Nanobody swaps against a winged helix-turn-helix DNA-binding protein from Bacillales

Target sequence: MNDTLRITNVLNDDTRLSIYEYISKKHNGVNVQEIATQFNIHPNVARLHLSKLEDIGMVNSHIQKNKKGGRPFRI

Starting nanobody, numbered sequentially like the target: DVQLVESGGGLVHPGGSLRLSCAASGRTSSTRTMGWFRQAPGKDREFVAAIILVVGYTYYADSVQGRFTISRDNDKNSVYLQMNSLKPEDTAVYYCAALRRVRLPLKPEDINYWGRGTQVTVSS

All structures and effects described here are computed, with outcomes judged from a predicted interface rather than measured.

The first trial is Val55Met + Tyr57His, in the nanobody's CDR2. Val55 rests against target Leu11, Tyr20 and Met58, while Tyr57 hydrogen-bonds to target Thr4 and lies against Ile7. The pair underperforms the starting design in silico. His57 keeps the hydrogen bond, but Met55 trades target Tyr20 for Ile7, and the binder's Val102 loses target Asn12. A long, flexible methionine may suit this hydrophobic patch less well than a compact side chain.

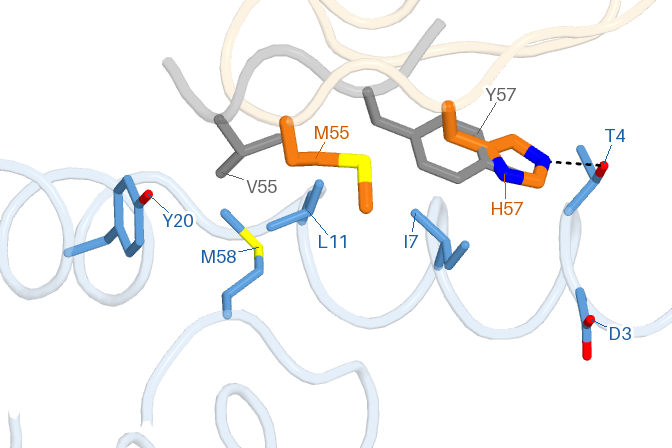
Val55Met + Tyr57His near target Thr4, Ile7, Leu11, Tyr20 and Met58, with old side chains gray, new ones orange and target residues blue. These views use one predicted model apiece and draw its polar contacts as dashes; some don't hold up in repeat predictions, and the text doesn't count them.

Next, again from the starting design, comes Ile52Val + Leu104Ile. Ile52 in CDR2 touches target Leu11, and Leu104 in CDR3 covers target Thr4 and Thr8. This is computed to be unfavorable. Val52 holds its contact, but Ile104 gives up Thr8, and the binder's Tyr57 hydrogen bond and Tyr59 contact with Thr4 disappear. Gains elsewhere, including a backbone hydrogen bond from Val102 to target Asn12, apparently cannot offset the looser fit along the helix.

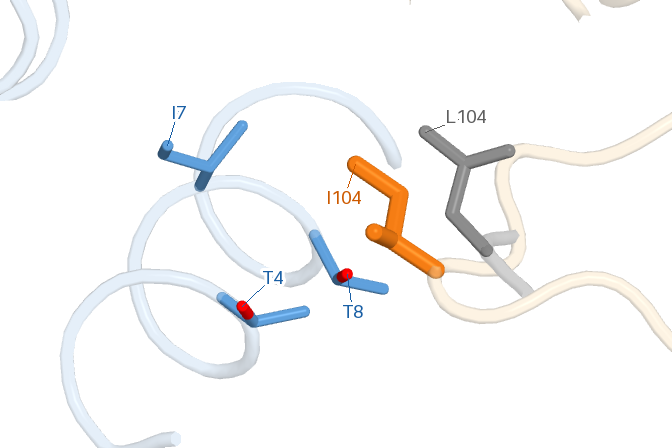
Leu104Ile with target Thr4, Ile7 and Thr8.

The third trial is Val54Lys + Val102Tyr. Val54 in CDR2 lies against target Leu17, Tyr20 and Glu21, and Val102 in CDR3 nestles among target Thr8, Leu11 and Asn12. The variant underperforms badly in silico, and its placement is too uncertain to read contacts from. Tyrosine may be too bulky for the valine's niche, though the lysine could also be responsible.

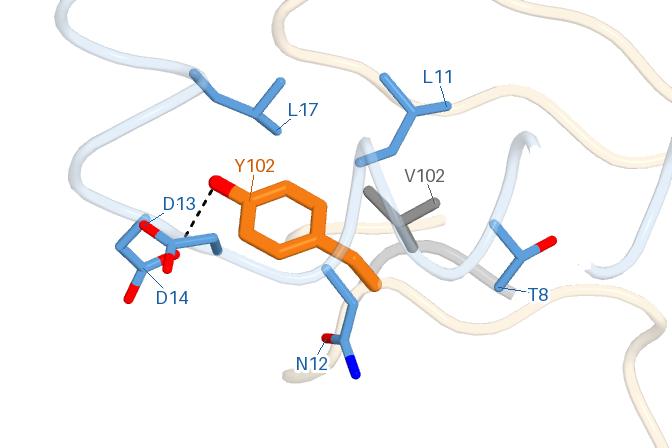
Val102Tyr with target Thr8, Leu11, Asn12 and Asp14.

Val54Ile + Val55Pro changes the neighboring valines that together span target Leu11, Leu17, Tyr20, Glu21 and Met58. It is expected to hurt severely, and no reliable complex emerges. Proline restricts the backbone and removes an amide hydrogen, so a distorted CDR2 is one plausible cause.

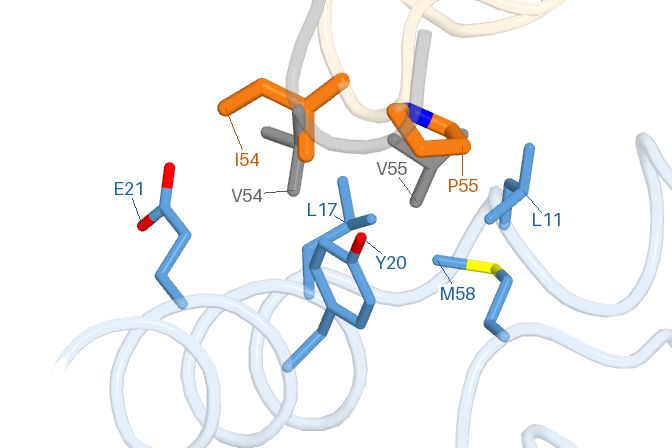
Val54Ile + Val55Pro with target Leu11, Leu17, Tyr20, Glu21 and Met58.

The fifth trial, Val55Ala + Leu104Phe, alters the valine on target Leu11, Tyr20 and Met58 and the leucine on target Thr4 and Thr8. It outperforms the starting design in silico and becomes the current lead. Ala55 retains only Leu11, but Phe104 adds target Leu5. The binder's Tyr57 gains packing against Thr4 and Leu11, and its Tyr59 reaches Thr8. The broad ring probably covers more of the helix, and the smaller alanine may let CDR2 settle closer; their shares cannot be separated.

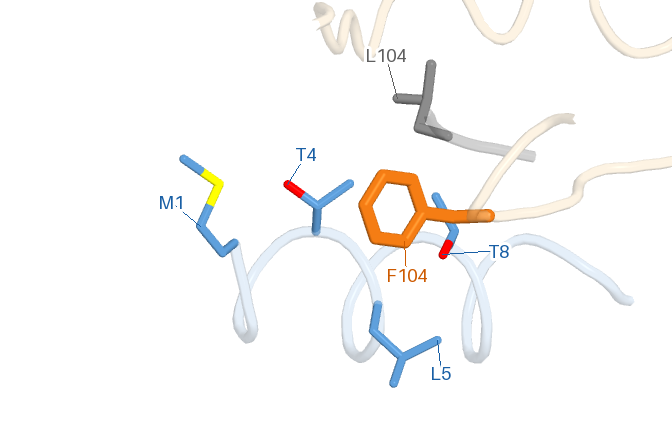
Leu104Phe with target Met1, Thr4, Leu5 and Thr8.

On that lead comes Arg32Tyr + Tyr59Gln. Arg32 in CDR1 forms a salt bridge with target Asp14, and Tyr59 in CDR2 lies over target Thr4 and Thr8. The result is computed to be strongly unfavorable, with no dependable binding geometry. Losing either the charge pair or the flat aromatic surface could account for it.

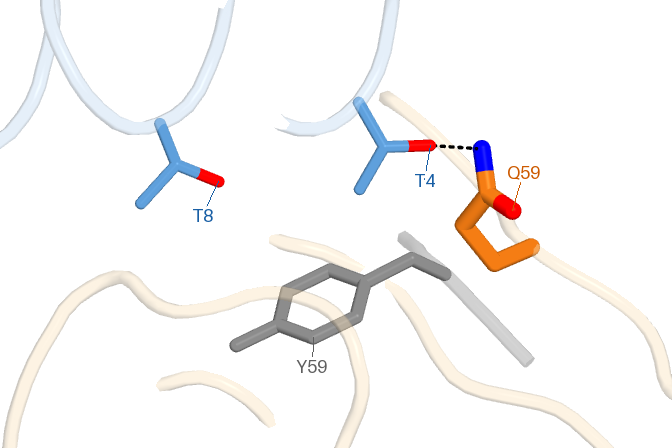
Tyr59Gln with target Thr4 and Thr8.

The seventh trial is Ile52Val + Phe104Tyr, where Ile52 touches target Leu11 and Phe104 spans target Thr4, Leu5 and Thr8. The pair is expected to help, and both swaps are carried into the current lead. Each new residue keeps its predecessor's partners, so the contacts do not explain the gain. Since Val52 also appeared in the unfavorable second trial, its value may depend on its company.

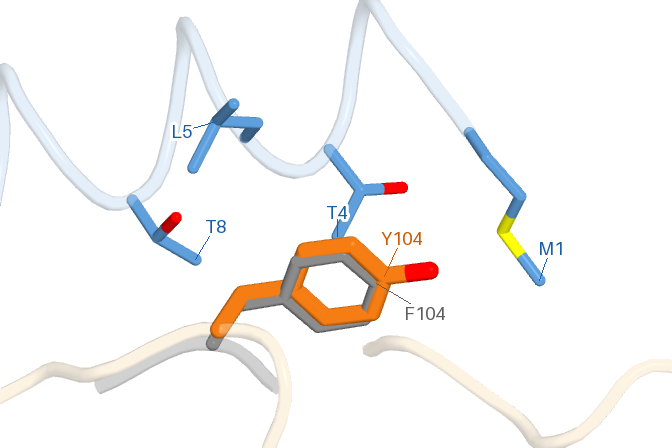
Phe104Tyr with target Met1, Thr4, Leu5 and Thr8.

Arg32Leu + Val52Ile follows, replacing the arginine paired with target Asp14 and the valine on target Leu11. This variant underperforms the current lead in silico. Leu32 finds target Leu17 and Ile52 stays on Leu11, but the salt bridge is gone, as is the backbone hydrogen bond that the lead makes from Val102 to target Asn12. A hydrophobic contact seems a poor exchange for these polar interactions.

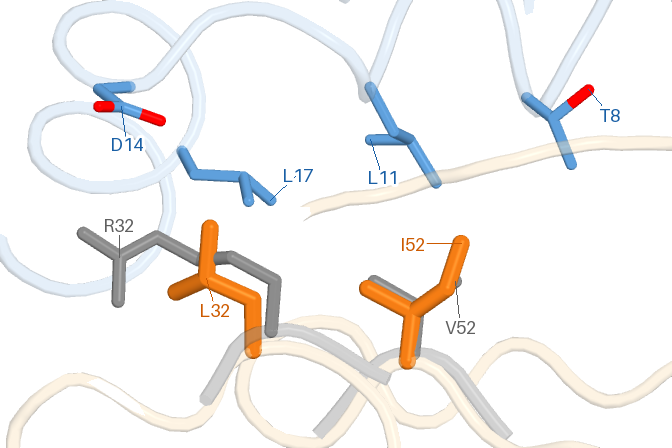
Arg32Leu + Val52Ile with target Thr8, Leu11, Asp14 and Leu17.

The ninth trial, Arg101Thr + Val102Tyr, is confined to CDR3. Arg101 only grazes target Asn12, whereas Val102 hydrogen-bonds to it through the backbone and fits against it, Thr8 and Leu11. The swaps are expected to hurt greatly, and the model cannot place the binder with confidence. Both variants with Tyr102 behave this way, which suggests crowding there, although neither tests it alone.

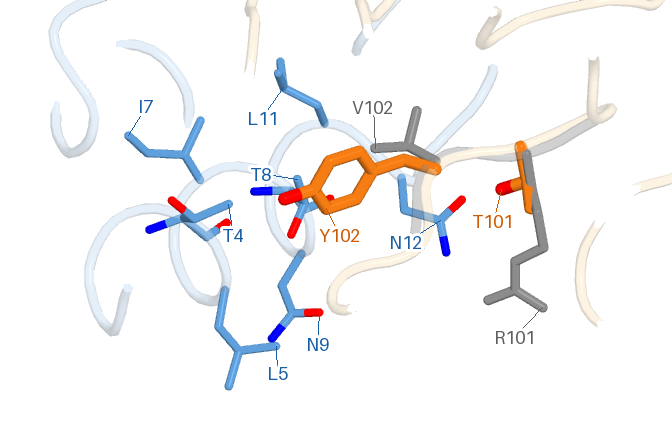
Arg101Thr + Val102Tyr, laid onto the earlier design's pose, with target Thr8, Leu11 and Asn12.

In Val54Asn + Ala55Glu, the outgoing valine by now touches only target Glu21, and the alanine sits on target Leu11 and Met58. This is computed to be very unfavorable and leaves the docking unresolved. Glutamate would press a charge against hydrophobic side chains, a likely penalty, while the asparagine's part is unknown.

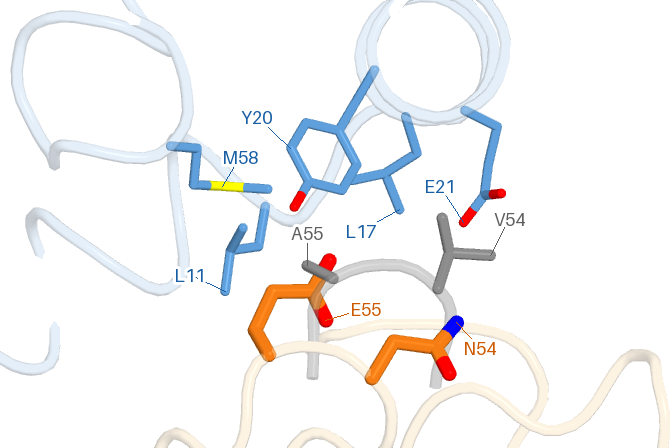
Val54Asn + Ala55Glu with target Leu11, Tyr20, Glu21 and Met58.

The eleventh trial, Ala55Asn + Tyr59Asp, changes the alanine on target Leu11 and Met58 and the tyrosine over target Thr4 and Thr8. It underperforms by a wide margin in silico, without a trustworthy pose. Both swaps put strongly polar groups where nonpolar surface did the packing, and stripping water from such groups is probably costly.

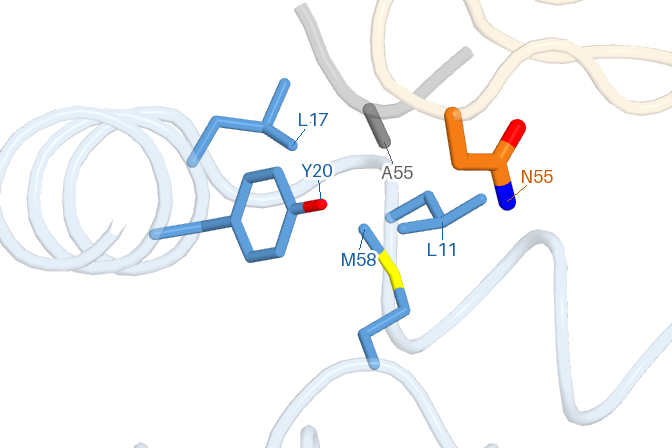
Ala55Asn with target Leu11, Leu17, Tyr20 and Met58.

Ala55Val + Asn112Asp revisits that same alanine on target Leu11 and Met58, along with a CDR3 asparagine that has no consistent target contact. The computed outcome is essentially unchanged, and the current lead stays. Val55 regains target Tyr20, while Asp112 remains uninvolved. Position 55 thus appears to accept either small hydrophobic residue.

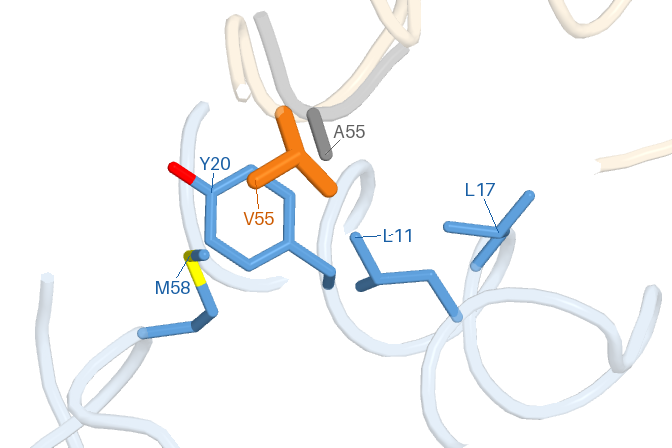
Ala55Val with target Leu11, Leu17, Tyr20 and Met58.

The thirteenth trial is Val54Tyr + Arg103Thr. Val54 touches target Glu21, and Arg103 in CDR3 brushes target Thr8. In silico the variant is about level with the current lead and is not carried forward. Tyr54 adds target Leu17, Thr103 still only skims Thr8, and the binder's Lys76 forms a salt bridge with Glu21. There seems to be room for a ring at 54, but the extra contacts bring no net gain.

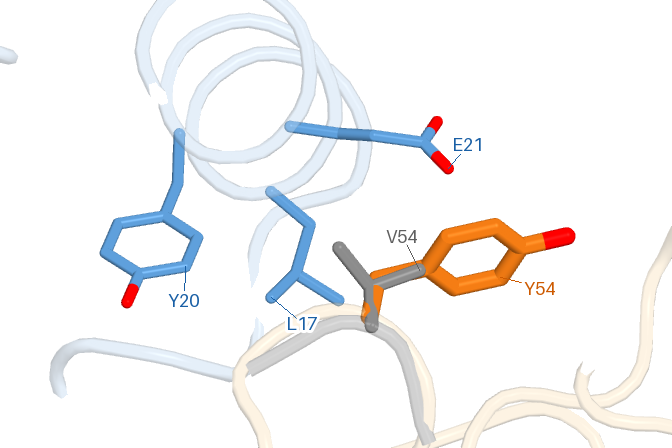
Val54Tyr with target Leu17, Tyr20 and Glu21.

Arg32Lys + Tyr104Val changes the partner of target Asp14 and the ring on target Thr4, Leu5 and Thr8. It is expected to hurt substantially. Lys32 preserves the salt bridge, but Val104 loses Leu5 and hardly reaches the threonines. The binder's Val52 also leaves target Leu11, and its Tyr59 leaves Thr8. That pattern suggests valine is too short at 104 to keep the interface seated, though a cost from lysine is not excluded.

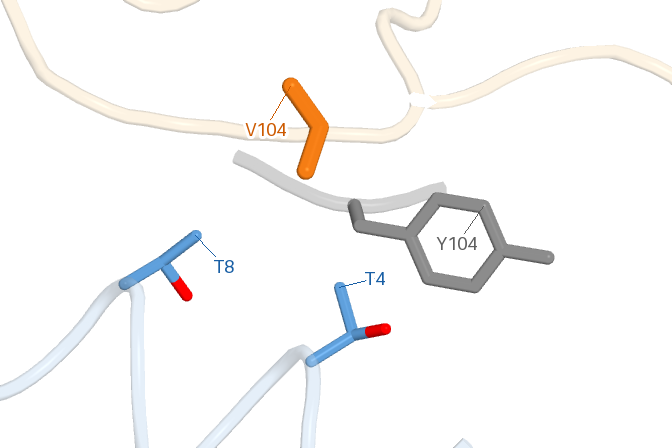
Tyr104Val with target Thr4 and Thr8, the old binder laid onto the new pose.

The fifteenth trial is Tyr57Leu + Tyr104Leu. Tyr57 stretches across target Thr4, Ile7, Thr8 and Leu11, and Tyr104 covers Thr4, Leu5 and Thr8. The change is computed to be highly unfavorable. Leu57 keeps only Ile7, and Leu104 loses Leu5. Although the binder's Arg32 picks up target Leu17, Val52 and Ala55 both come off Leu11, and Tyr59 comes off Thr8. Hydrophobicity alone seems insufficient here; the breadth of the rings probably matters.

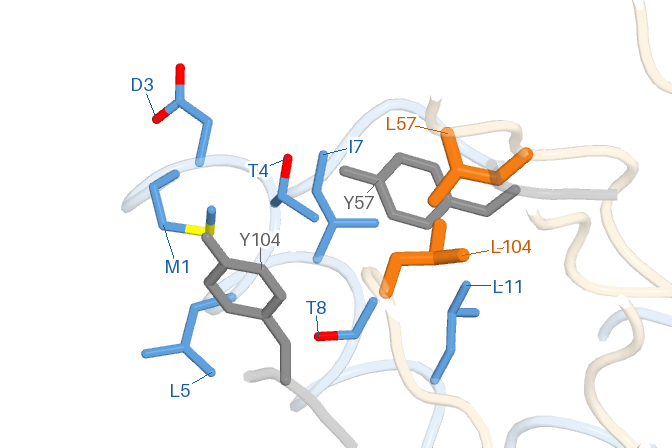
Tyr57Leu + Tyr104Leu with target Thr4, Leu5, Ile7, Thr8 and Leu11.

Tyr59Asn + Arg101Asp replaces the tyrosine over target Thr4 and Thr8 and the arginine at the fringe of target Asn12. It underperforms markedly in silico. Asn59 holds Thr4 but misses Thr8, and Asp101 stays marginal. Lost ring coverage would fit the other polar replacements at 59, but reversing the charge at 101 may contribute too.

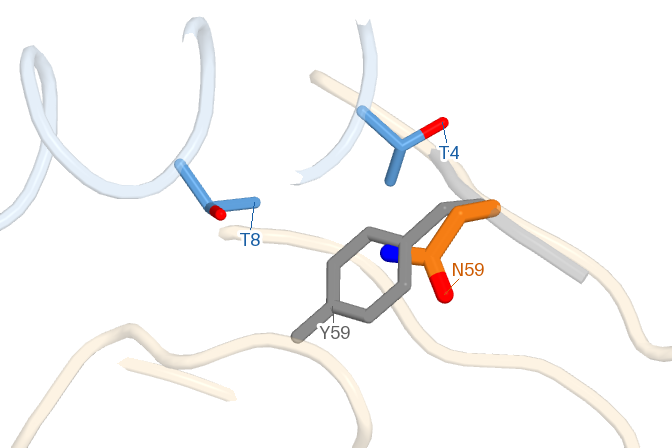
Tyr59Asn with target Thr4 and Thr8.

The best design overall is the lead from the seventh trial, Ile52Val + Val55Ala + Leu104Tyr relative to the start. It far outperforms the starting nanobody in silico, and its interface is predicted with confidence.

Final sequence: DVQLVESGGGLVHPGGSLRLSCAASGRTSSTRTMGWFRQAPGKDREFVAAIVLVAGYTYYADSVQGRFTISRDNDKNSVYLQMNSLKPEDTAVYYCAALRRVRYPLKPEDINYWGRGTQVTVSS

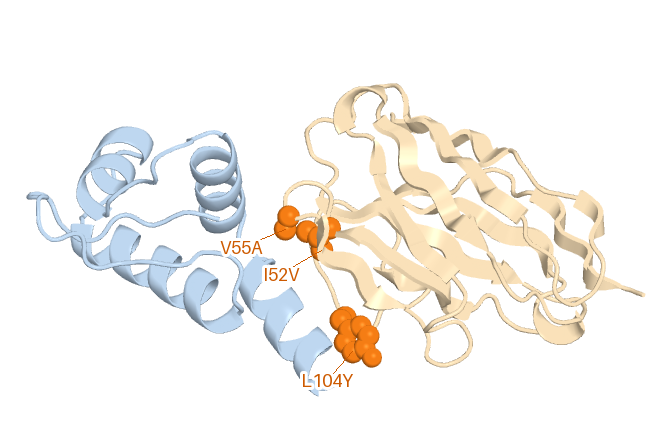
The whole final complex, with the target pale blue, the binder pale orange and side chains that differ from the start as orange spheres.

Since every trial combines swaps, the preferences at single positions are inferences. The predictions favor broad aromatic cover of the target helix running through Thr4, Leu5, Ile7, Thr8 and Leu11, supplied by the binder's Tyr57, Tyr59 and a tyrosine or phenylalanine at 104. Around target Leu11 they favor compact hydrophobic side chains: valine at 52, alanine or valine at 55, and valine at 102, whose backbone also hydrogen-bonds to target Asn12. Binder Arg32 supplies the positive charge opposite target Asp14. Positions 54, 103 and 112 tolerate some change without computed benefit.

The predictions argue against shrinking the aromatic residues, putting a small polar side chain at 59, placing proline, methionine or a polar group at 55, crowding 102 with a ring, or removing the charge at 32.